# Substitutions in a minibinder against a DUF4286 family protein

A phenylalanine, lying on a helix next to a leucine and among charged residues, marks this site on a DUF4286 family protein from the Bacteroidota/Chlorobiota group. The binder was a helical protein of 87 residues. All structures and changes in binding described here were computed, not measured.

Target: MTIYEVTINIQQDAATEYEAWLREHIGQMLQLQGFLSATWTTAEEAEGGTVTHCVHYFLRDRDALQHYFLHHAEAMRQEGVRLFGGKFTATRRVLNVKEQW

Starting binder: NFSKEEAVEEIKARAEQVMKEFSAEKKVAEEVLRILEEAFESSKVENPSEKIINALVNAAEAFIADPEKFSADKFRDILKEQLEENQ

Co-folded model of the target and the binder:
């Protein structure tokens, strides 16, 4: 099992609109081949005027995630850039599940 | 559609943003940009659509996200396939 982690810091003035969009975006991602589930978390930022969202997408394996990158990723990324460009930053990681308790 | 020069700049800009988001190492970043430029310039595509731009950036993202699984030759092969499918 592979985790695709997306961490977004969104400016406070777009936070409500971004949250509504992200909920629908996650639903779209989960319709794609090889996406099993998602966990959506937030963090409180004491200073800095941003809201942090972290989504962990659980995929069957690394080949399924590679298929996503090859066929869907840029279009999905550009949708967020088009709607919220200039108001957010993103970081992304691929994680391998070693153990789960 | 983009001019060829605009397309090269757009592809490089998008790939650079992807590399930033994945915290790609400098060696990987330099190799990605060189390979993208070489593949596109050697193709017959003169006025690429957004679809072609997306396809090339998608291939770069797959490589950037997992450079140990891809070789540079596999990356080049995927780029060639994408360019042929979108001509």
């Amino acid at each position: 099992m592979t985790i695709y982690e997306v961490t977004i810091n969104i400016q406070q003035d777009a936070a409500t609109e971004y949250e509504a969009w992200l909920r629908e975006h996650i639903g779209q991602m989960l319709q794609l081949q090889g996406f099993l589930s998602a966990t959506w978390t937030t963090a409180e930022e004491a200073e800095g005027g941003t809201v942090t969202h972290c989504v962990h997408y659980f995929l069957r394996d690394r080949d399924a995630l590679q298929h996503y990158f090859l066929h869907h990723a840029e279009a999905m990324r550009q949708e967020g850039v088009r709607l919220f460009g200039g108001k957010f930053t993103a970081t992304r990681r691929v994680l391998n599940v070693k153990e789960q308790w | 559609n983009f001019s060829k020069e605009e397309a090269v700049e757009e592809i490089k800009a998008r790939a650079e943003q992807v590399m930033k988001e994945f915290s790609a190492e400098k060696k990987v970043a330099e190799e990605v940009l060189r390979i993208l430029e070489e593949a596109f310039e050697s193709s017959k595509v003169e006025n690429p659509s957004e679809k072609i731009i997306n396809a090339l950036v998608n291939a770069a993202e797959a490589f950037i996200a997992d450079p140990e699984k891809f070789s540079a030759d596999k990356f080049r092969d995927i780029l060639k396939e994408q360019l042929e499918e979108n001509q």

The binder's first helix reached the target's helical residues F69, E74 and R77 and its strand residues Y4, A90 and R92. The third helix lay along target F69, L70 and E74, and the following loop approached R62, D63 and Q66. Each variant was made from, and compared with, the best design so far, called the working design. All substitutions were in the binder.

## V18→E and F70→Q

Together, V18→E and F70→Q were predicted to weaken binding greatly. Binder V18 had rested against target R77, and loop residue F70 against target Q66. Both nonpolar side chains became polar, but the variant could not be placed reliably, so neither could be singled out.

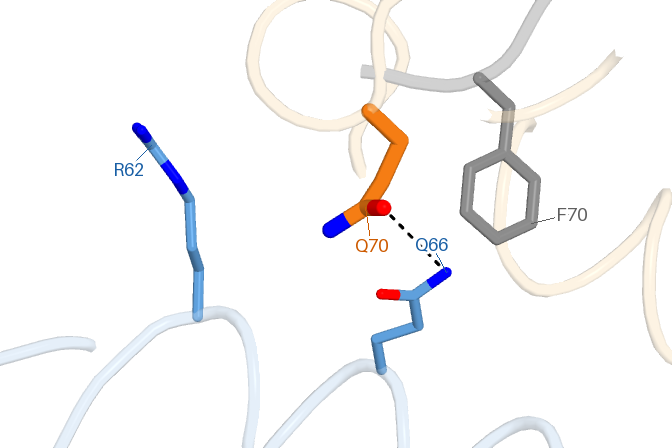
F70→Q near target R62 and Q66, with the old side chain gray, the new one orange and target residues blue. Here and below, any dashes link polar atoms that lie close in one sampled model; some don't hold up in repeat predictions, and the text doesn't count them.

## R14→K and V57→W

R14→K with V57→W gave a large predicted loss and no dependable complex. Both positions had met target E74, R14 through a salt bridge. Lysine keeps the charge but offers less reach, while tryptophan might have crowded the glutamate.

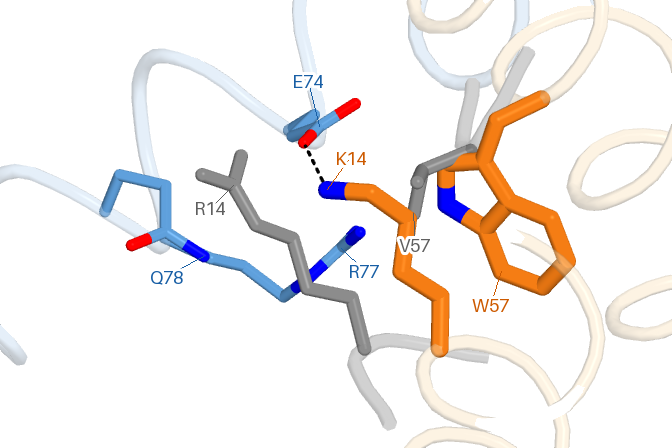
R14→K and V57→W beside target E74, R77 and Q78.

## F22→M

F22→M made a better predicted binder, which became the working design. The first-helix phenylalanine had touched target Y4, F69 and R92; methionine kept only F69. Binder A65 gained a backbone hydrogen bond to target R62, while binder K69 lost its salt bridge to D63. These contacts did not readily explain the gain.

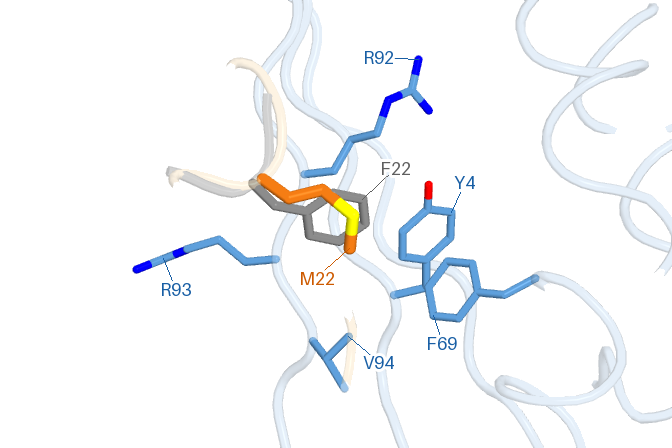
F22→M among target Y4, F69 and R92.

## R14→M

With R14→M alone, predicted binding was far weaker, and the binder's position became uncertain. Arginine had paired with target E74 and leaned on Q78. Methionine is long but uncharged, which suggested that the salt bridge helped anchor the first helix.

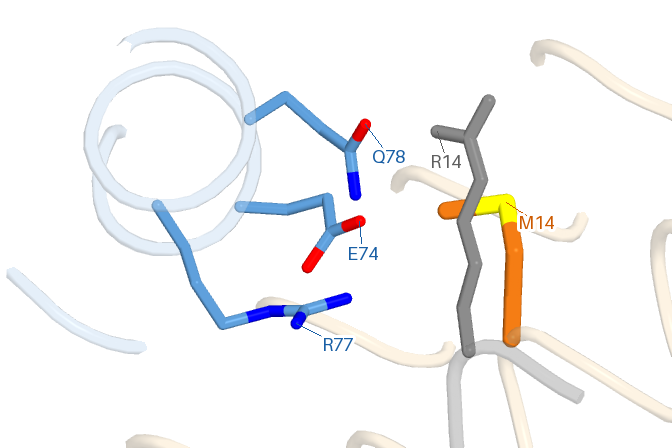
R14→M overlaid on the earlier pose, near target E74, R77 and Q78.

## M22→F and I78→V

The pair M22→F and I78→V was predicted to strengthen binding and was carried forward. Phenylalanine recovered target Y4 and R92, while the shorter valine in the fourth helix no longer reached target L70. Binder K69 regained its salt bridge to D63, and A65 lost its hydrogen bond. The design now differed from the start only by I78→V, implying a benefit from valine that its lost contact did not explain.

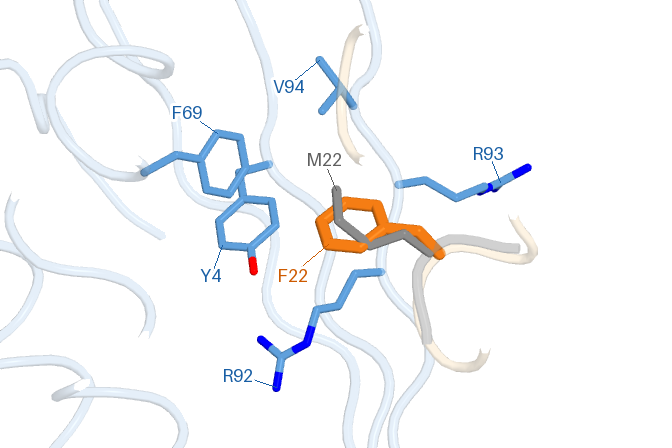
M22→F among target Y4, F69 and R92.

## R14→Q and E21→A

Combining R14→Q with E21→A produced a much poorer predicted binder, with no trustworthy placement. Binder E21 had lain against target A90 and R92, holding R92 by a salt bridge and a hydrogen bond between backbones. Alanine cannot form that salt bridge, nor can glutamine form the one to target E74.

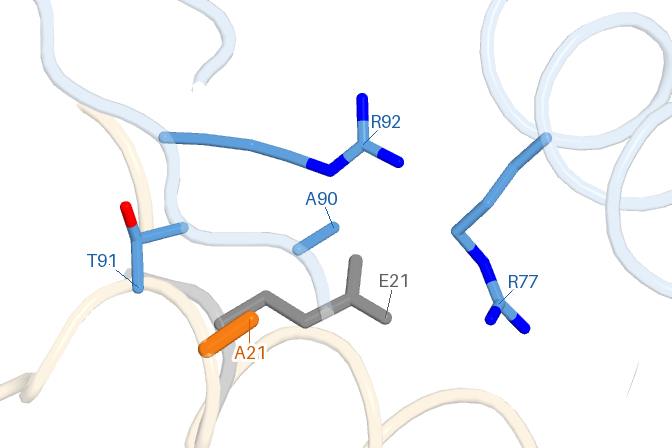
E21→A overlaid on the earlier pose, near target A90, T91 and R92.

## F22→L and F70→P

F22→L and F70→P brought a large predicted loss, leaving the complex unresolved. Binder F22 had contacted target Y4, F69 and R92, and binder F70 had contacted Q66 and L70. Since methionine had served at 22, losing that ring was an insufficient explanation; leucine's branching or proline's constraint on the loop may have mattered.

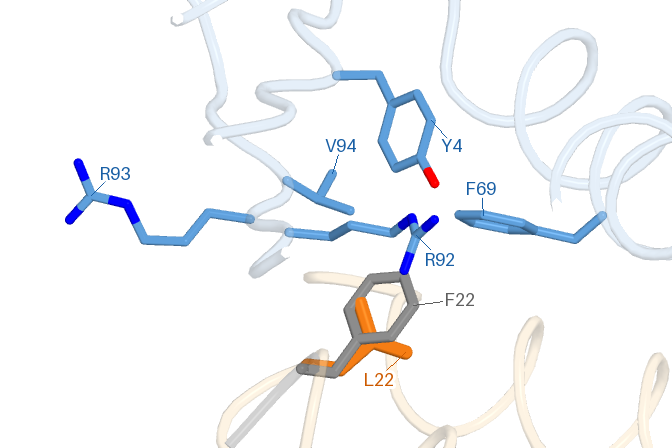
F22→L among target Y4, F69 and R92.

## E61→D and A65→E

After E61→D and A65→E, predicted binding was much weaker and no reliable arrangement emerged. Both third-helix residues had touched target F69, with E61 also meeting A73 and sitting near the like charge of E74. The variant kept an acid at 61 and added another beside the aromatic ring, probably a poor environment for charge.

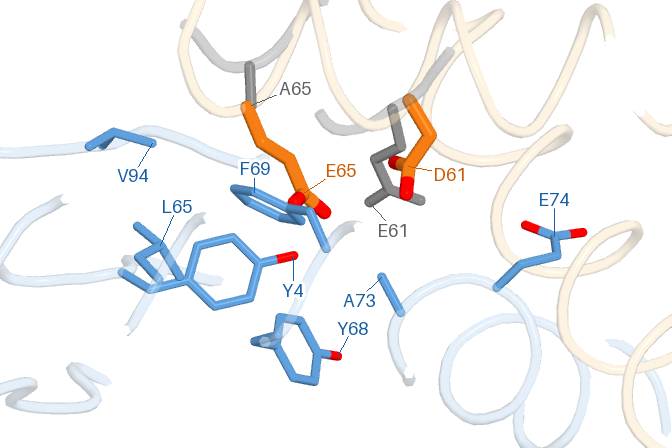
E61→D and A65→E overlaid on the earlier pose, near target F69, A73 and E74.

## N54→A and E61→Y

N54→A with E61→Y yielded a predicted gain, and both entered the working design. Alanine kept asparagine's contact with target E74. Tyrosine lay against target F69, A73 and E74, replacing a likely repulsion with aromatic surface, although the binder's loop lost some contacts. Alanine also favors helices, so either substitution could have contributed.

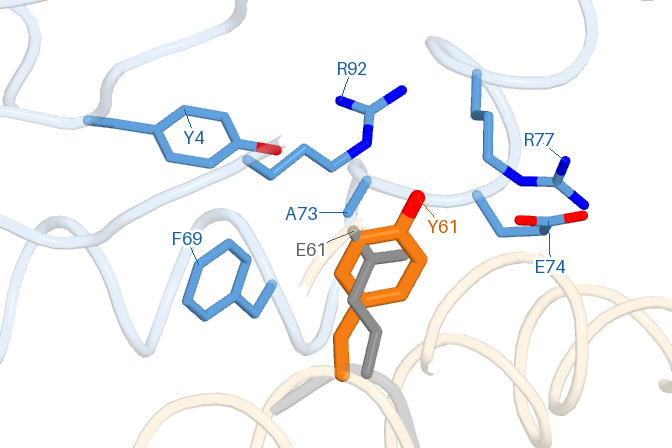
E61→Y beside target F69, A73 and E74.

## E25→K and Q82→Y

E25→K and Q82→Y left predicted binding about the same and were not kept. Neither residue at loop position 25 engaged the target steadily. In the fourth helix, tyrosine hydrogen-bonded to the backbone of target L70, which glutamine had only grazed, without evident net benefit.

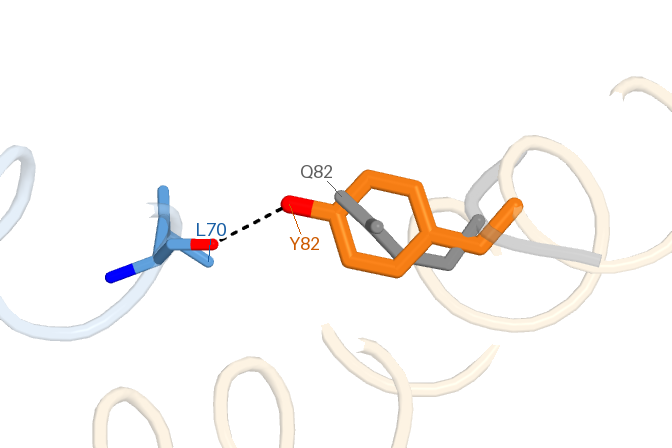
Q82→Y near target L70.

## V18→E and A59→F

Pairing V18→E with A59→F was predicted to weaken binding sharply, and the binder found no convincing position. Valine had rested on target R77, while A59 only brushed L70. Glutamate might have been expected to pair with the arginine, yet both variants containing it fared badly. Here the bulky phenylalanine could equally have been responsible.

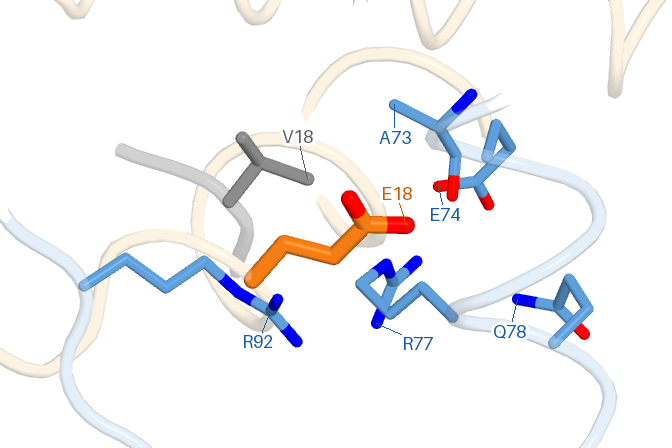
V18→E overlaid on the earlier pose, near target E74, R77 and R92.

## K69→Y

K69→Y made little difference to predicted binding and was set aside. The lysine had by then no lasting contact, whereas tyrosine lay against target R62 and Q66 and hydrogen-bonded to D63. Binder R14 lost target Q78, and Y61 exchanged E74 for R77, shifts that may have offset the additions.

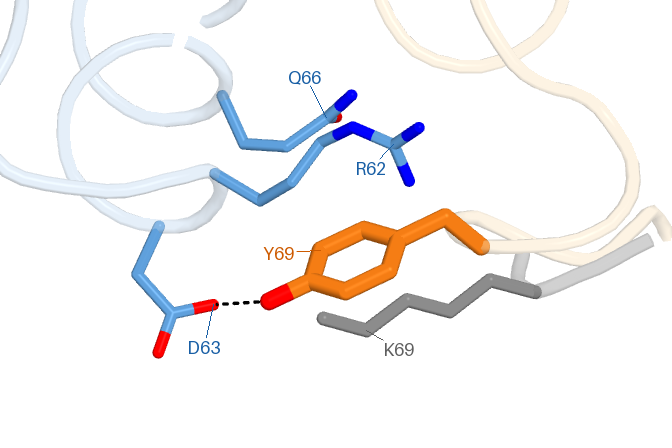
K69→Y beside target R62, D63 and Q66.

## V57→A

Predicted binding was weaker with V57→A. Alanine still touched target E74, but binder A54 lost that residue, N58 lost target F69, and R14 lost Q78. Despite new contacts, including a hydrogen bond from binder Y61 to target Y4, the result suggested that valine's bulk helped seat the third helix.

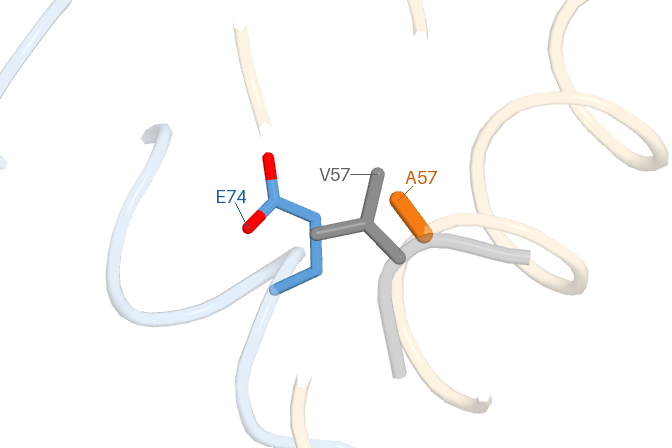
V57→A beside target E74.

## E21→K and V57→L

The variant carrying E21→K and V57→L was a far poorer predicted binder and could not be positioned with confidence. Lysine put a positive charge where glutamate had paired with target R92, a plausible repulsion. Leucine also enlarged the side chain facing target E74, so the cause remained open.

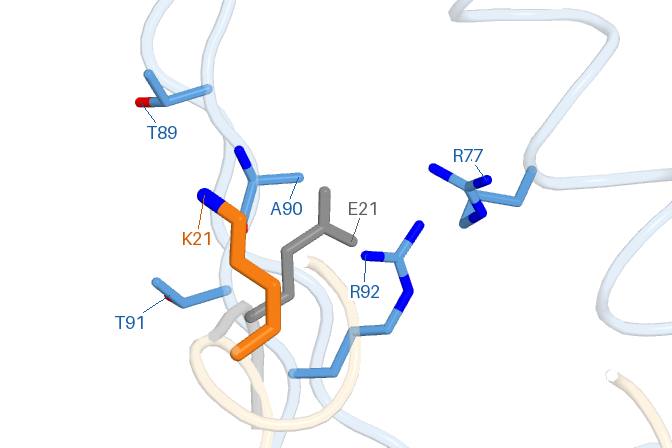
E21→K near target A90, T91 and R92.

## A54→R and D66→Q

A54→R with D66→Q produced no clear predicted change, and neither was retained. Arginine kept the contact with target E74 and added A75, but formed no salt bridge. In the loop, aspartate had only skimmed target R62, whereas glutamine hydrogen-bonded to target R62 and Q66. The added contacts brought no apparent advantage.

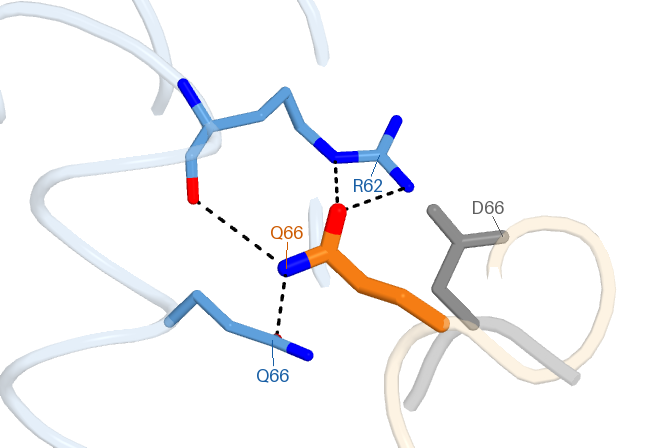
D66→Q beside target R62 and Q66.

## E21→I and F22→Y

Introducing E21→I and F22→Y caused a large predicted loss, with no credible bound arrangement. Isoleucine removed the charge that had paired with target R92. Tyrosine added a hydroxyl where phenylalanine had nestled among target Y4, F69 and R92, possibly without room for it.

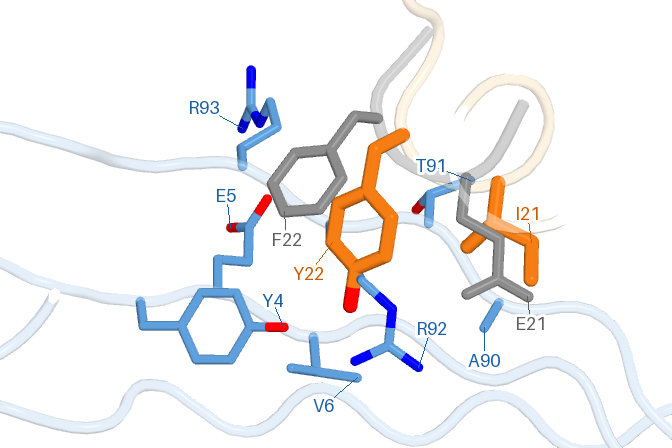
E21→I and F22→Y overlaid on the earlier pose, near target Y4, A90 and R92.

## F70→M

F70→M left predicted binding essentially unchanged and was not adopted. The loop phenylalanine had made only glancing contact with target Q66, while methionine settled against target L70. The ring therefore seemed dispensable when another nonpolar side chain replaced it.

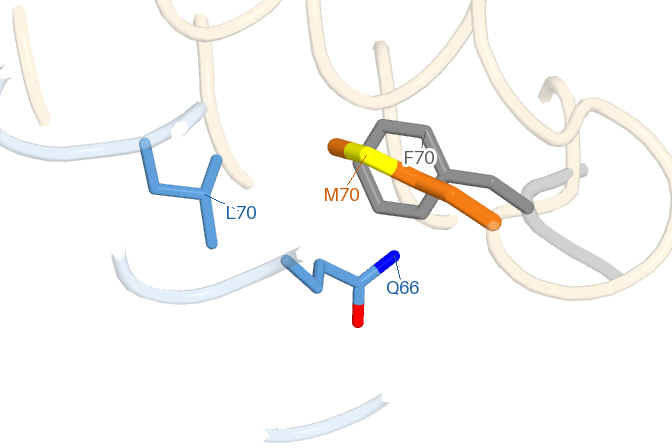
F70→M near target Q66 and L70.

## Y61→E and K69→R

Y61→E together with K69→R was predicted to weaken binding. Glutamate kept target F69 but gave up tyrosine's close fit against A73 and E74, restoring the like-charge pairing with E74. Arginine, replacing a disengaged lysine, formed a salt bridge with target D63 but also approached the positive R62. Either repulsion could have contributed.

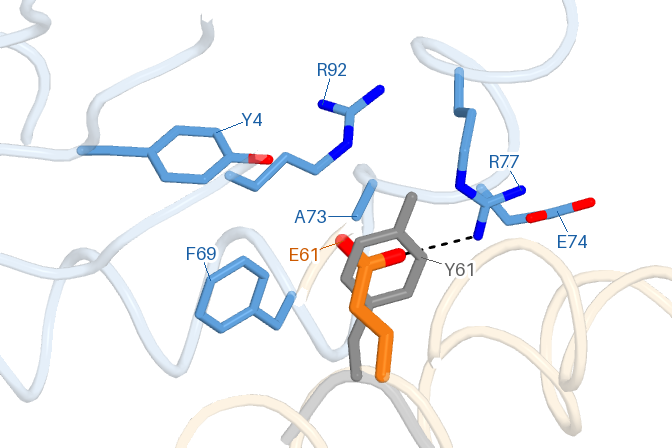
Y61→E beside target F69, A73 and E74.

## E21→F and Y61→A

With E21→F and Y61→A, predicted binding was far weaker and the complex was poorly defined. Phenylalanine could not replace the salt bridge to target R92, and alanine removed the ring covering target F69, A73 and E74. Their separate effects were unknown.

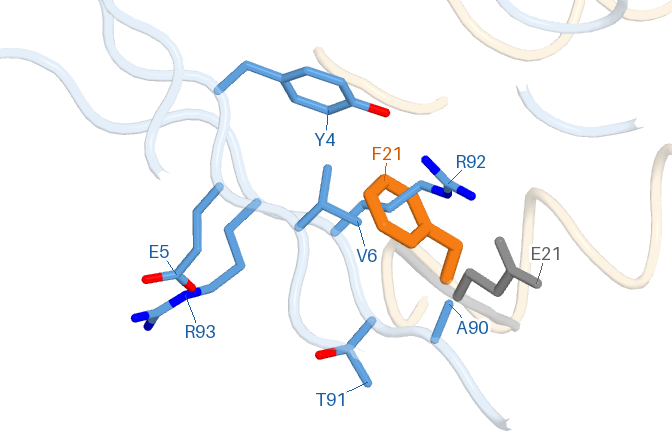
E21→F overlaid on the earlier pose, near target Y4, A90 and R92.

## The resulting design

The best design carried N54→A, E61→Y and I78→V. It was a far better predicted binder than the start, with a confidently modelled interface.

Final binder: NFSKEEAVEEIKARAEQVMKEFSAEKKVAEEVLRILEEAFESSKVENPSEKIIAALVNAAYAFIADPEKFSADKFRDVLKEQLEENQ

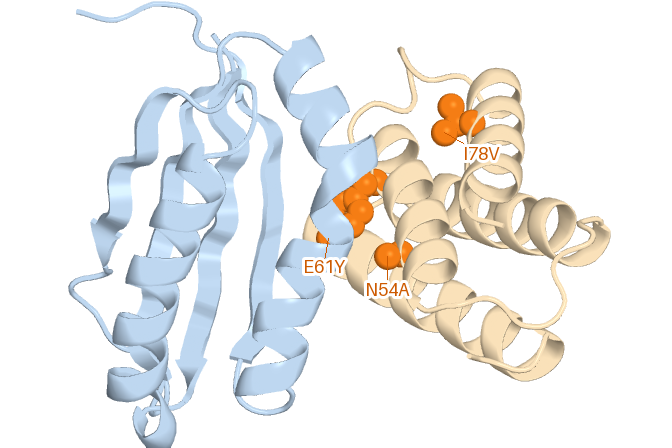
The final complex, with the target pale blue, the binder pale orange and side chains differing from the start as orange spheres.

## What the target favored

The predictions favored nonpolar cover for target F69 and L70, flanked by salt bridges. Binder F22, Y61 and A65 surrounded F69, with methionine also suitable at 22. A62 met L70, and N58, never varied, hydrogen-bonded to the target backbone at L70, A73 and E74. Single substitutions supported arginine at binder position 14 and valine over alanine at 57, both facing target E74. Paired substitutions pointed less firmly to glutamate at 21 against target R92, valine at 18 against R77, and tyrosine at 61. The shorter valine at 78 was also favored, for unclear reasons.

The predictions argued against removing either salt bridge or shrinking V57 and, more tentatively, against acids at binder positions 18, 61 and 65, larger residues at 57 and 59, or glutamine or proline at 70. Extra contacts from the binder's loop to target R62, D63 and Q66 offered no consistent predicted gain.